Interviewer: The target is the ribonuclease E inhibitor RraB from Paracoccaceae, or possibly one domain of it: MDMLTQKSETENAFREMAAQGPVPEYADVEFQFVPEGDDADWDALTEAFEELDYEVEWYQGDDANDRWIEVIVGDCPVTFDAVWTHEERLSVLAAVHGFAPRGWTLFVDAQD

The starting nanobody, numbered sequentially along its chain, is: EVQLVESGGGLVQAGGSLRLSCVASGIFDNFRYAAWYRQPPGNERDWVATITVKKTHYADSVKGRFTVSRDNAKNTLYLQMNSLEPEDTATYYCWDLQKGIWGQGTLVTVSS

The predicted pose of the binder on its target:
């Protein structure tokens, strides 16, 4: 797990968003985690995330090997500190249970 | 309010050992999801080890030399550090992932 590189990528994403113009104050944030192998512990990671009061969903794509866990954080402040706090916490727990982060996405109001 | 206080840091020769403690004070539900981080002089805080209810996980740079554990009766998290190297010189922080709180840090200096 390379937390410093991951942090730098998130810092750059916020720097780029700020350079492009105003951002919403709040958004829903979706974090994705993919199993690193067959020994990934889906139940243990879900339990850990739920004990920290995160909403957790399991997803399966069309390919049997395209499976992942999603965490949705509602009404998250759109700031580096707020997003990174969640990303770091979730990523540390994911690594223990055999998952790797696959990034995050903001869900902003399309009415802009 | 809950506070985390690290102790056990100090000056040690390369090849030596130290045990760090992180004691939670106030109303605290035991360490269930916790981590150790370290911040080398002039560098960013970097992940060292994670402990959950079931498992532990370590950064490659410390695997086999460091061991994280806890004593719930004392609300204490430990980091046993063996075979210390000068590159292990840093301020060490504990982090309770569930409450989202950090300790104040304890300095470890490893002399060559």
């Amino acid at each position: 797990m390379d937390m410093l590189t991951q942090k730098s990528e998130t810092e750059n994403a916020f720097r780029e968003m700020a350079a492009q113009g105003p951002v919403p104050e709040y958004a829903d944030v979706e974090f994705q985690f993919v199993p690193e192998g067959d020994d990934a512990d889906w139940d243990a990671l879900t339990e850990a995330f739920e004990e920290l009061d995160y909403e957790v969903e399991w997803y399966q794509g069309d390919d049997a090997n395209d499976r992942w866990i999603e965490v949705i954080v509602g009404d998250c402040p759109v700031t580096f500190d707020a997003v990174w706090t969640h990303e770091e916490r979730l990523s540390v727990l994911a690594a223990v249970h055999g998952f790797a982060p696959r990034g995050w996405t903001l869900f902003v109001d399309a009415q802009d | 309010e809950v506070q985390l206080v690290e102790s056990g840091g100090g000056l040690v020769q390369a090849g030596g050992s130290l045990r760090l403690s992180c004691v939670a004070s106030g109303i605290f539900d035991n360490f269930r999801y916790a981590a150790w981080y370290r911040q080398p002089p002039g560098n960013e805080r970097d992940w060292v080890a994670t402990i959950t209810v079931k498992k532990t996980h370590y950064a490659d740079s410390v695997k086999g030399r460091f061991t994280v554990s806890r004593d719930n009766a004392k609300n204490t998290l430990y980091l046993q550090m063996n075979s210390l190297e000068p590159e292990d010189t840093a301020t060490y922080y504990c982090w309770d992932l569930q409450k989202g709180i950090w300790g104040q840090g304890t300095l470890v200096t490893v002399s060559s």

Designer: Every structure and outcome here is a computed prediction, with no experiment to confirm it.

Interviewer: Is a candidate with H57Y and L97I a stronger or weaker binder than the starting design, our incumbent?

Designer: Far weaker, by prediction. The binder's His57, in CDR2, rests on the target's Ala95 and Val96. Its Leu97, in CDR3, lies against target Arg89, Val92 and Leu93, with a backbone hydrogen bond to Arg89. The candidate has no reliable pose, and either mutation could be responsible.

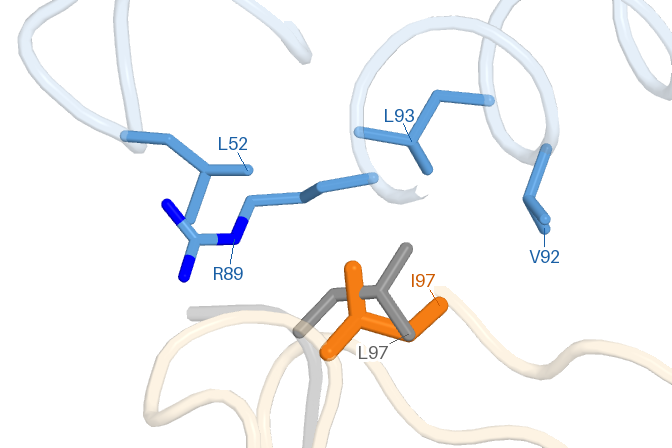
L97I near target Leu52, Arg89, Val92 and Leu93, with the old side chain gray, the new one orange and the target's residues blue. Dashes in these pictures mark polar contacts in a single prediction; a bond that most other predictions lack is treated as absent in the text.

Interviewer: Up, down or flat: binding after T52K and K54R, both in CDR2?

Designer: Sharply down in the model. The incumbent's Thr52 sits on target Val96, while its Lys54 only grazes target Asp41, Ala44 and Glu47. The candidate finds no convincing placement. A long, charged lysine may suit that valine poorly, but the two mutations can't be separated.

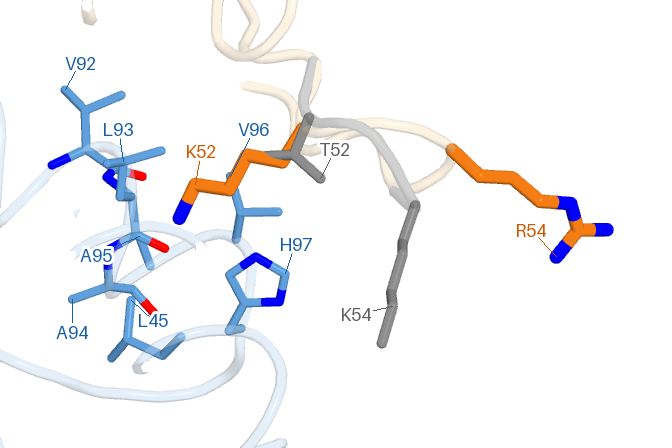
T52K and K54R laid onto the incumbent's pose, near target Leu45 and the stretch from Val92 to His97.

Interviewer: If the incumbent acquires T52H alone, which way does binding move?

Designer: Steeply downward, the prediction says, and the pose becomes uncertain. I infer that the space beside target Val96 fits a compact threonine but not a histidine ring.

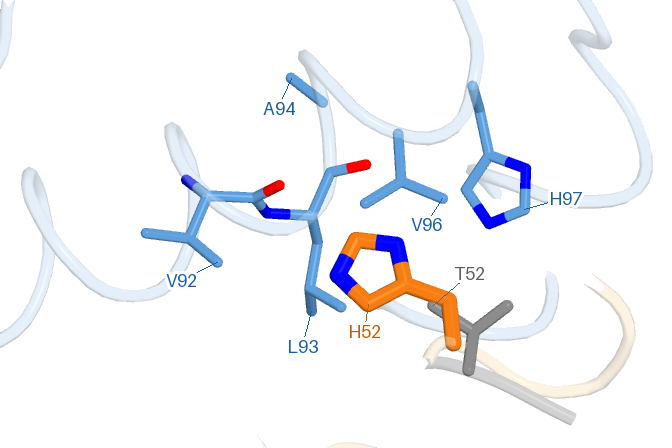
T52H laid onto the incumbent's pose, near target Leu93, Val96 and His97.

Interviewer: Would a candidate with K55G and L97I bind less well than the incumbent?

Designer: No, it's predicted to bind better, and both mutations carry forward. In CDR2, the binder's Lys55 leans on target Val96, which the glycine hardly reaches. Ile97 keeps the leucine's contacts, backbone hydrogen bond included. Elsewhere, the binder's Trp47 gains contact with target Met3, and its Thr52 forms a hydrogen bond to target His97. Glycine may let the loop settle, though neither mutation earns the credit alone. Since isoleucine is tolerated here, H57Y becomes the likelier culprit in the first candidate.

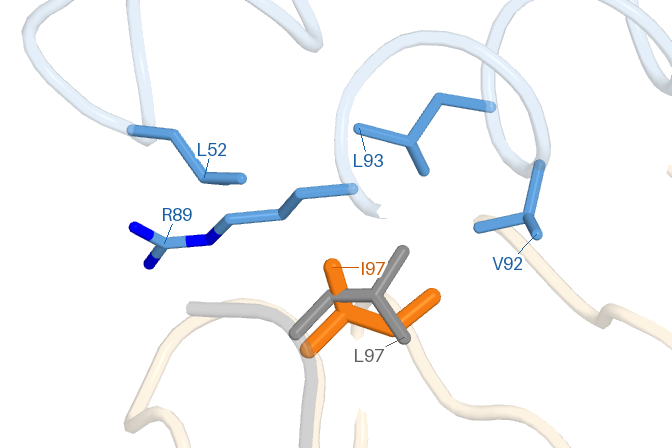
L97I beside target Leu52, Arg89, Val92 and Leu93.

Interviewer: Is I97Q stronger or weaker than this new incumbent?

Designer: Much weaker, as modelled, with no dependable pose. The binder's Ile97 covers target Val92 and Leu93 and lies along Arg89. Glutamine puts a polar amide on that largely greasy patch, probably giving up water without finding a partner.

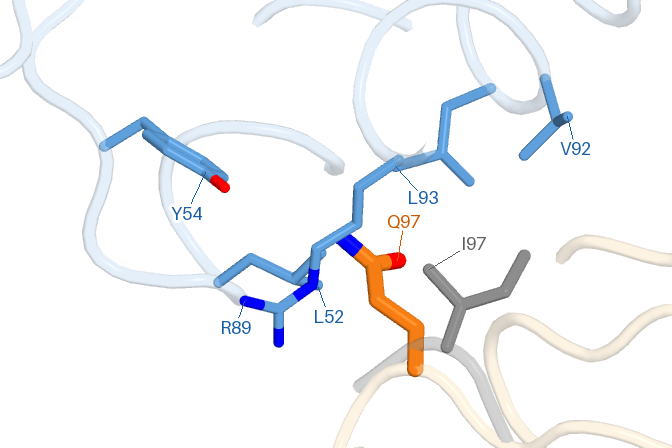
I97Q laid onto the incumbent's pose, among target Leu52, Tyr54, Arg89, Val92 and Leu93.

Interviewer: And I97D: up, down or flat?

Designer: Far down, computationally, and again the complex is unresolved. Aspartate could in principle pair with target Arg89, but the incumbent's hydrogen bond there uses its backbone. The side chain's job seems to be nonpolar packing, which a charge does badly.

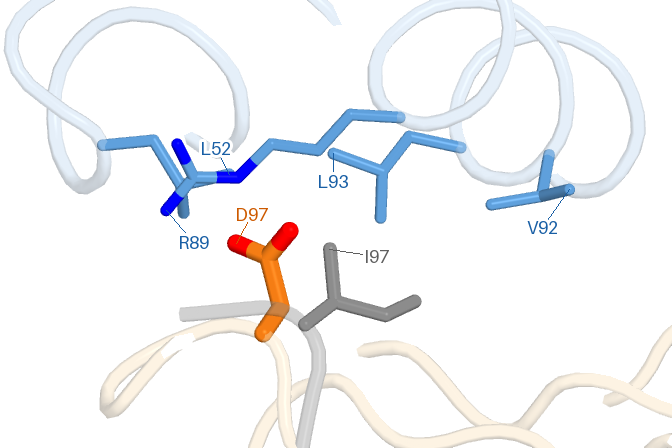
I97D laid onto the incumbent's pose, near target Arg89, Val92 and Leu93.

Interviewer: Suppose the incumbent takes Y33F, in CDR1. Where does binding go?

Designer: A long way down, in the prediction. The binder's Tyr33 nestles against target Ala48, Glu51, Leu52 and Leu93, and hydrogen bonds to Glu51. Phenylalanine lacks only the hydroxyl, yet yields no trustworthy pose. That polar tip may suit the site, though this doesn't prove the bond itself is essential.

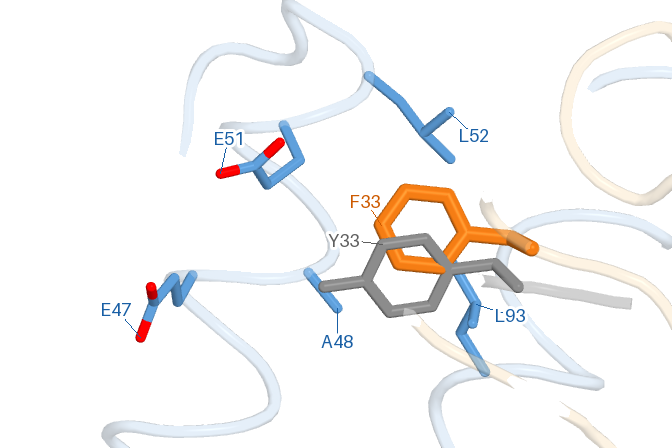
Y33F beside target Glu47, Ala48, Glu51, Leu52 and Leu93.

Interviewer: Would Y33L bind less well than the incumbent?

Designer: Yes, much less well by prediction, with no clear docking. Leucine is hydrophobic but shorter than tyrosine, and presumably can't span target Ala48, Leu52 and Leu93 as the flat ring does.

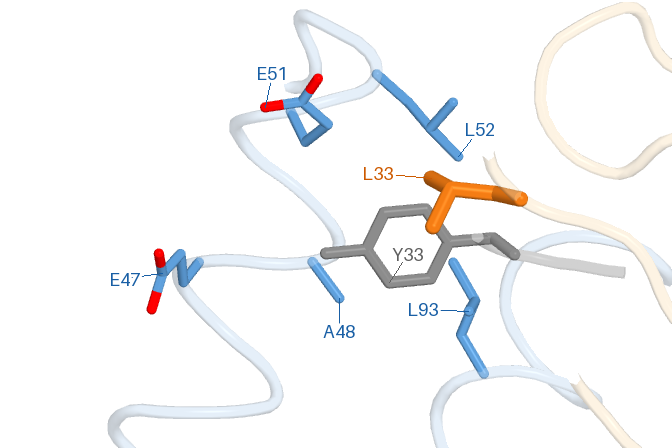
Y33L near target Ala48, Glu51, Leu52 and Leu93.

Interviewer: Stronger or weaker with R32L, also in CDR1?

Designer: Predicted to be far weaker. The binder's Arg32 forms a salt bridge with target Glu51, and with leucine the model can't place the binder confidently. The lost bridge is one possibility, but a greasy side chain may simply be wrong for this spot in the loop.

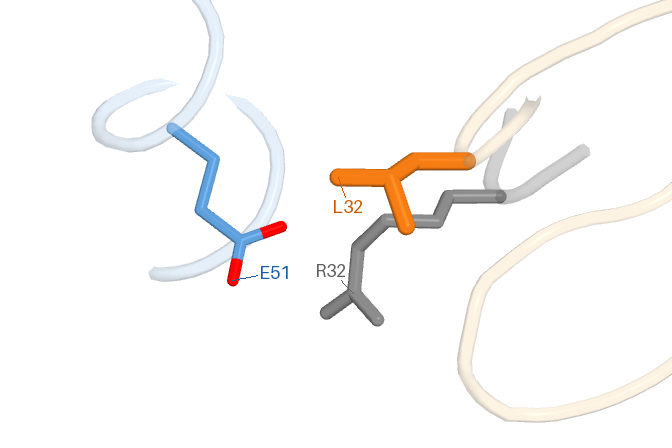
R32L with target Glu51.

Interviewer: Up, down or flat after I97W and Q98I?

Designer: The computed binding falls heavily. Next to Ile97 in CDR3, the binder's Gln98 touches target Leu52 and makes a backbone hydrogen bond to target Arg89. No credible pose survives. Tryptophan may crowd the patch that isoleucine fits, but Q98I could matter as much.

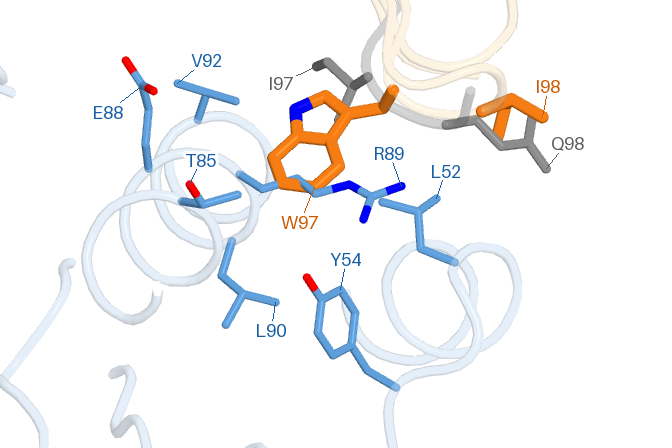
I97W and Q98I laid onto the incumbent's pose, near target Leu52, Tyr54, Glu88, Arg89 and Val92.

Interviewer: If the incumbent acquires Y33W, which direction does binding move?

Designer: Strongly downward, the model suggests, with no settled pose. Tryptophan is aromatic and can donate a hydrogen bond, but its wider ring may not fit between target Ala48 and Leu52. With phenylalanine and leucine also faring badly, the site appears to want tyrosine's particular shape and polarity.

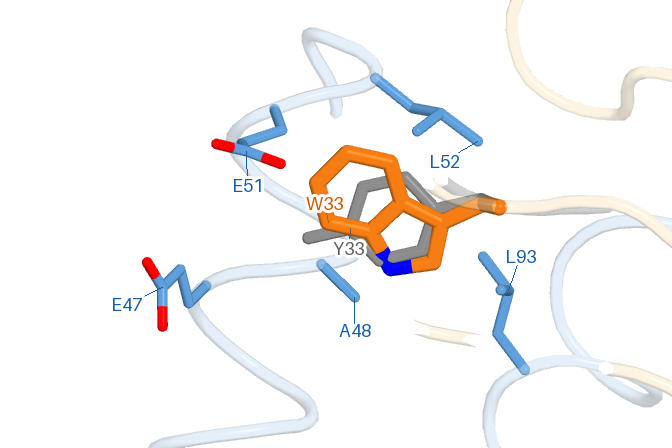
Y33W laid onto the incumbent's pose, near target Ala48, Glu51, Leu52 and Leu93.

Interviewer: Would T56I with I97V bind less well?

Designer: Yes, the predicted loss is large, and the placement is doubtful. The binder's Thr56, in CDR2, only skims target Val96. Valine at binder position 97 is a carbon short of isoleucine and might underfill the patch at target Val92 and Leu93, but I can't rule out T56I.

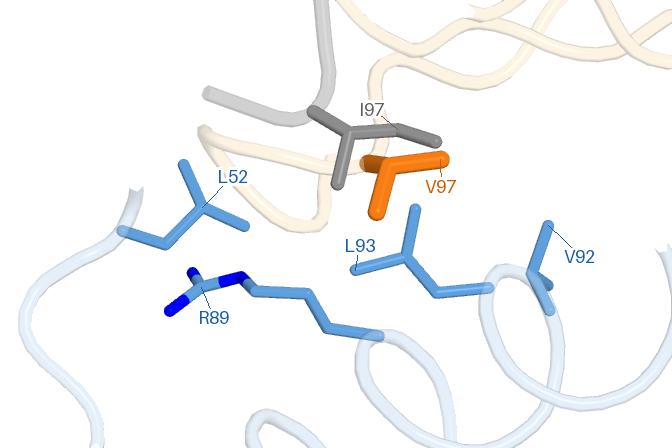
I97V beside target Leu52, Arg89, Val92 and Leu93.

Interviewer: Is R32D stronger or weaker than the incumbent?

Designer: Stronger in the prediction, so it becomes the incumbent. The salt bridge to target Glu51 disappears, the binder's Asp32 makes no lasting contact, and its Tyr33 loses the hydrogen bond to Glu51 too. The contacts don't explain the gain. They do suggest that both bonds are dispensable, so the lost bridge alone can't account for R32L. Perhaps this position just needs to stay polar.

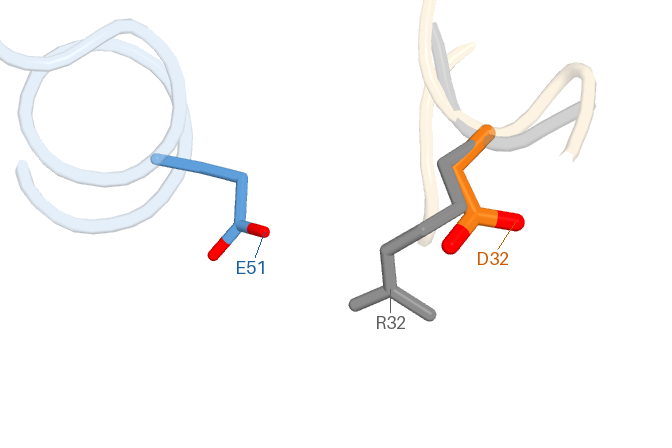
R32D with target Glu51.

Interviewer: Binding after T52W: up, down or flat?

Designer: Way down, as computed, without a believable pose. The incumbent's Thr52 both rests on target Val96 and hydrogen bonds to target His97. Tryptophan is far bulkier and has no hydroxyl. Like histidine, it probably overfills a tight site.

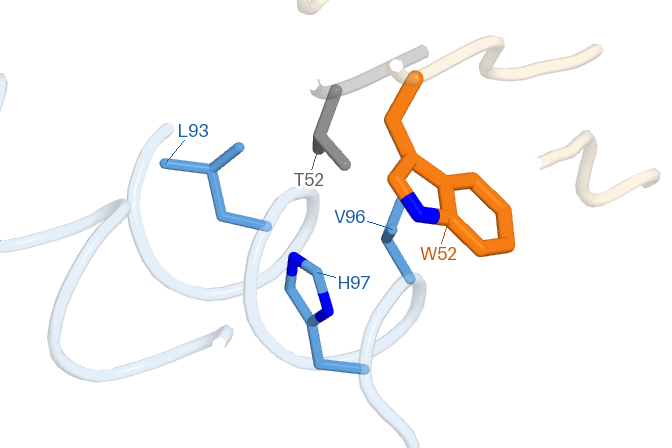
T52W near target Leu93, Val96 and His97.

Interviewer: Say the incumbent gains T50Y and G100F. Which way does binding go?

Designer: Markedly downward, by prediction. The binder's Thr50, in CDR2, presses on target Val92 and Val96, while its Gly100, in CDR3, just brushes target Arg89. The model no longer commits to a pose. Either new ring could hold the binder off the helix, and phenylalanine might also distort CDR3.

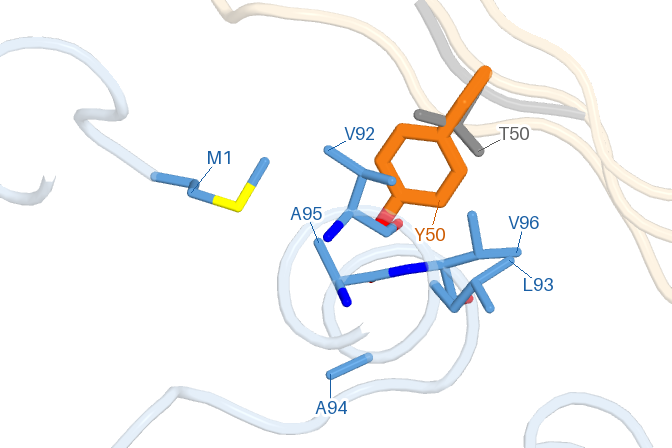
T50Y laid onto the incumbent's pose, near target Met1, Val92, Ala95 and Val96.

Interviewer: Would H57G bind less well than the incumbent?

Designer: No, it's expected to bind better, and it carries forward. The binder's His57 lies on target Ala95 and Val96, whereas glycine scarcely meets Val96. But its Trp47 now reaches target Ala95, its Thr50 hydrogen bonds to the backbone of target Val92, and its Thr52 packs against target His97. Removing the ring seems to let the neighbors move closer, which would also fit the poor showing of the candidate with H57Y.

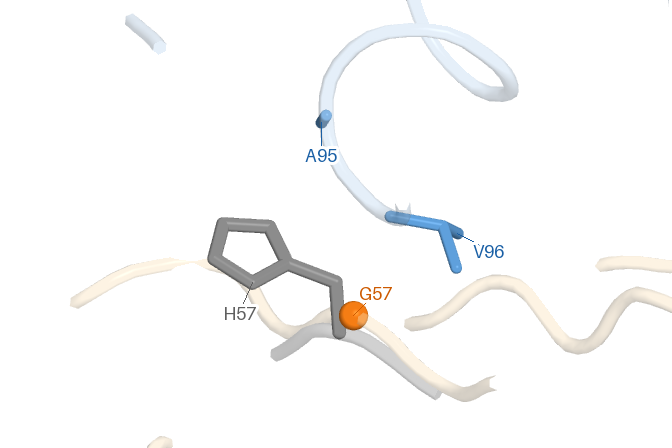
H57G beside target Ala95 and Val96.

Interviewer: Which design comes out best overall?

Designer: The one with R32D, K55G, H57G and L97I. It's predicted to bind far better than the starting design, with a confidently modelled interface: EVQLVESGGGLVQAGGSLRLSCVASGIFDNFDYAAWYRQPPGNERDWVATITVKGTGYADSVKGRFTVSRDNAKNTLYLQMNSLEPEDTATYYCWDIQKGIWGQGTLVTVSS

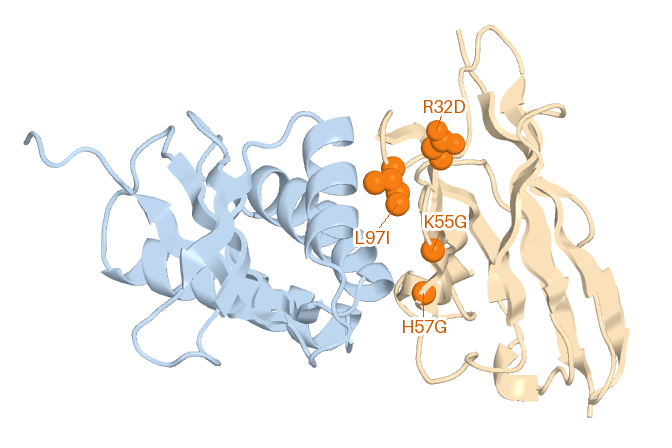
The whole final complex, with the target pale blue, the binder pale orange and the side chains that differ from the start as orange spheres.

Interviewer: So what does this target want from a binder?

Designer: The predictions favor a close fit against its helices. Keep tyrosine at binder position 33, over target Ala48, Glu51, Leu52 and Leu93, and a medium-sized aliphatic residue, isoleucine or leucine, at 97, against target Arg89 and Leu93. Facing target Val92, Val96 and His97, they favor small side chains: threonine at binder 50 and 52, and glycine at 57. Glycine at 55 is supported only together with L97I. At binder 32, aspartate is preferred despite making no steady contact.

Other modelled contacts support that core, though none is probed on its own. The binder's Tyr37 and Trp95 meet target Glu88, its Trp47 covers target Met1, Met3, Val92 and Ala95, and its Asp46 and Gln98 touch target Leu4 and Leu52, respectively. Salt bridges join binder Glu44 to target Lys7 and binder Lys54 to target Glu47.

On the binder, the predictions argue against rings at 52, polar or charged side chains at 97, leucine at 32, and even conservative replacements for Tyr33.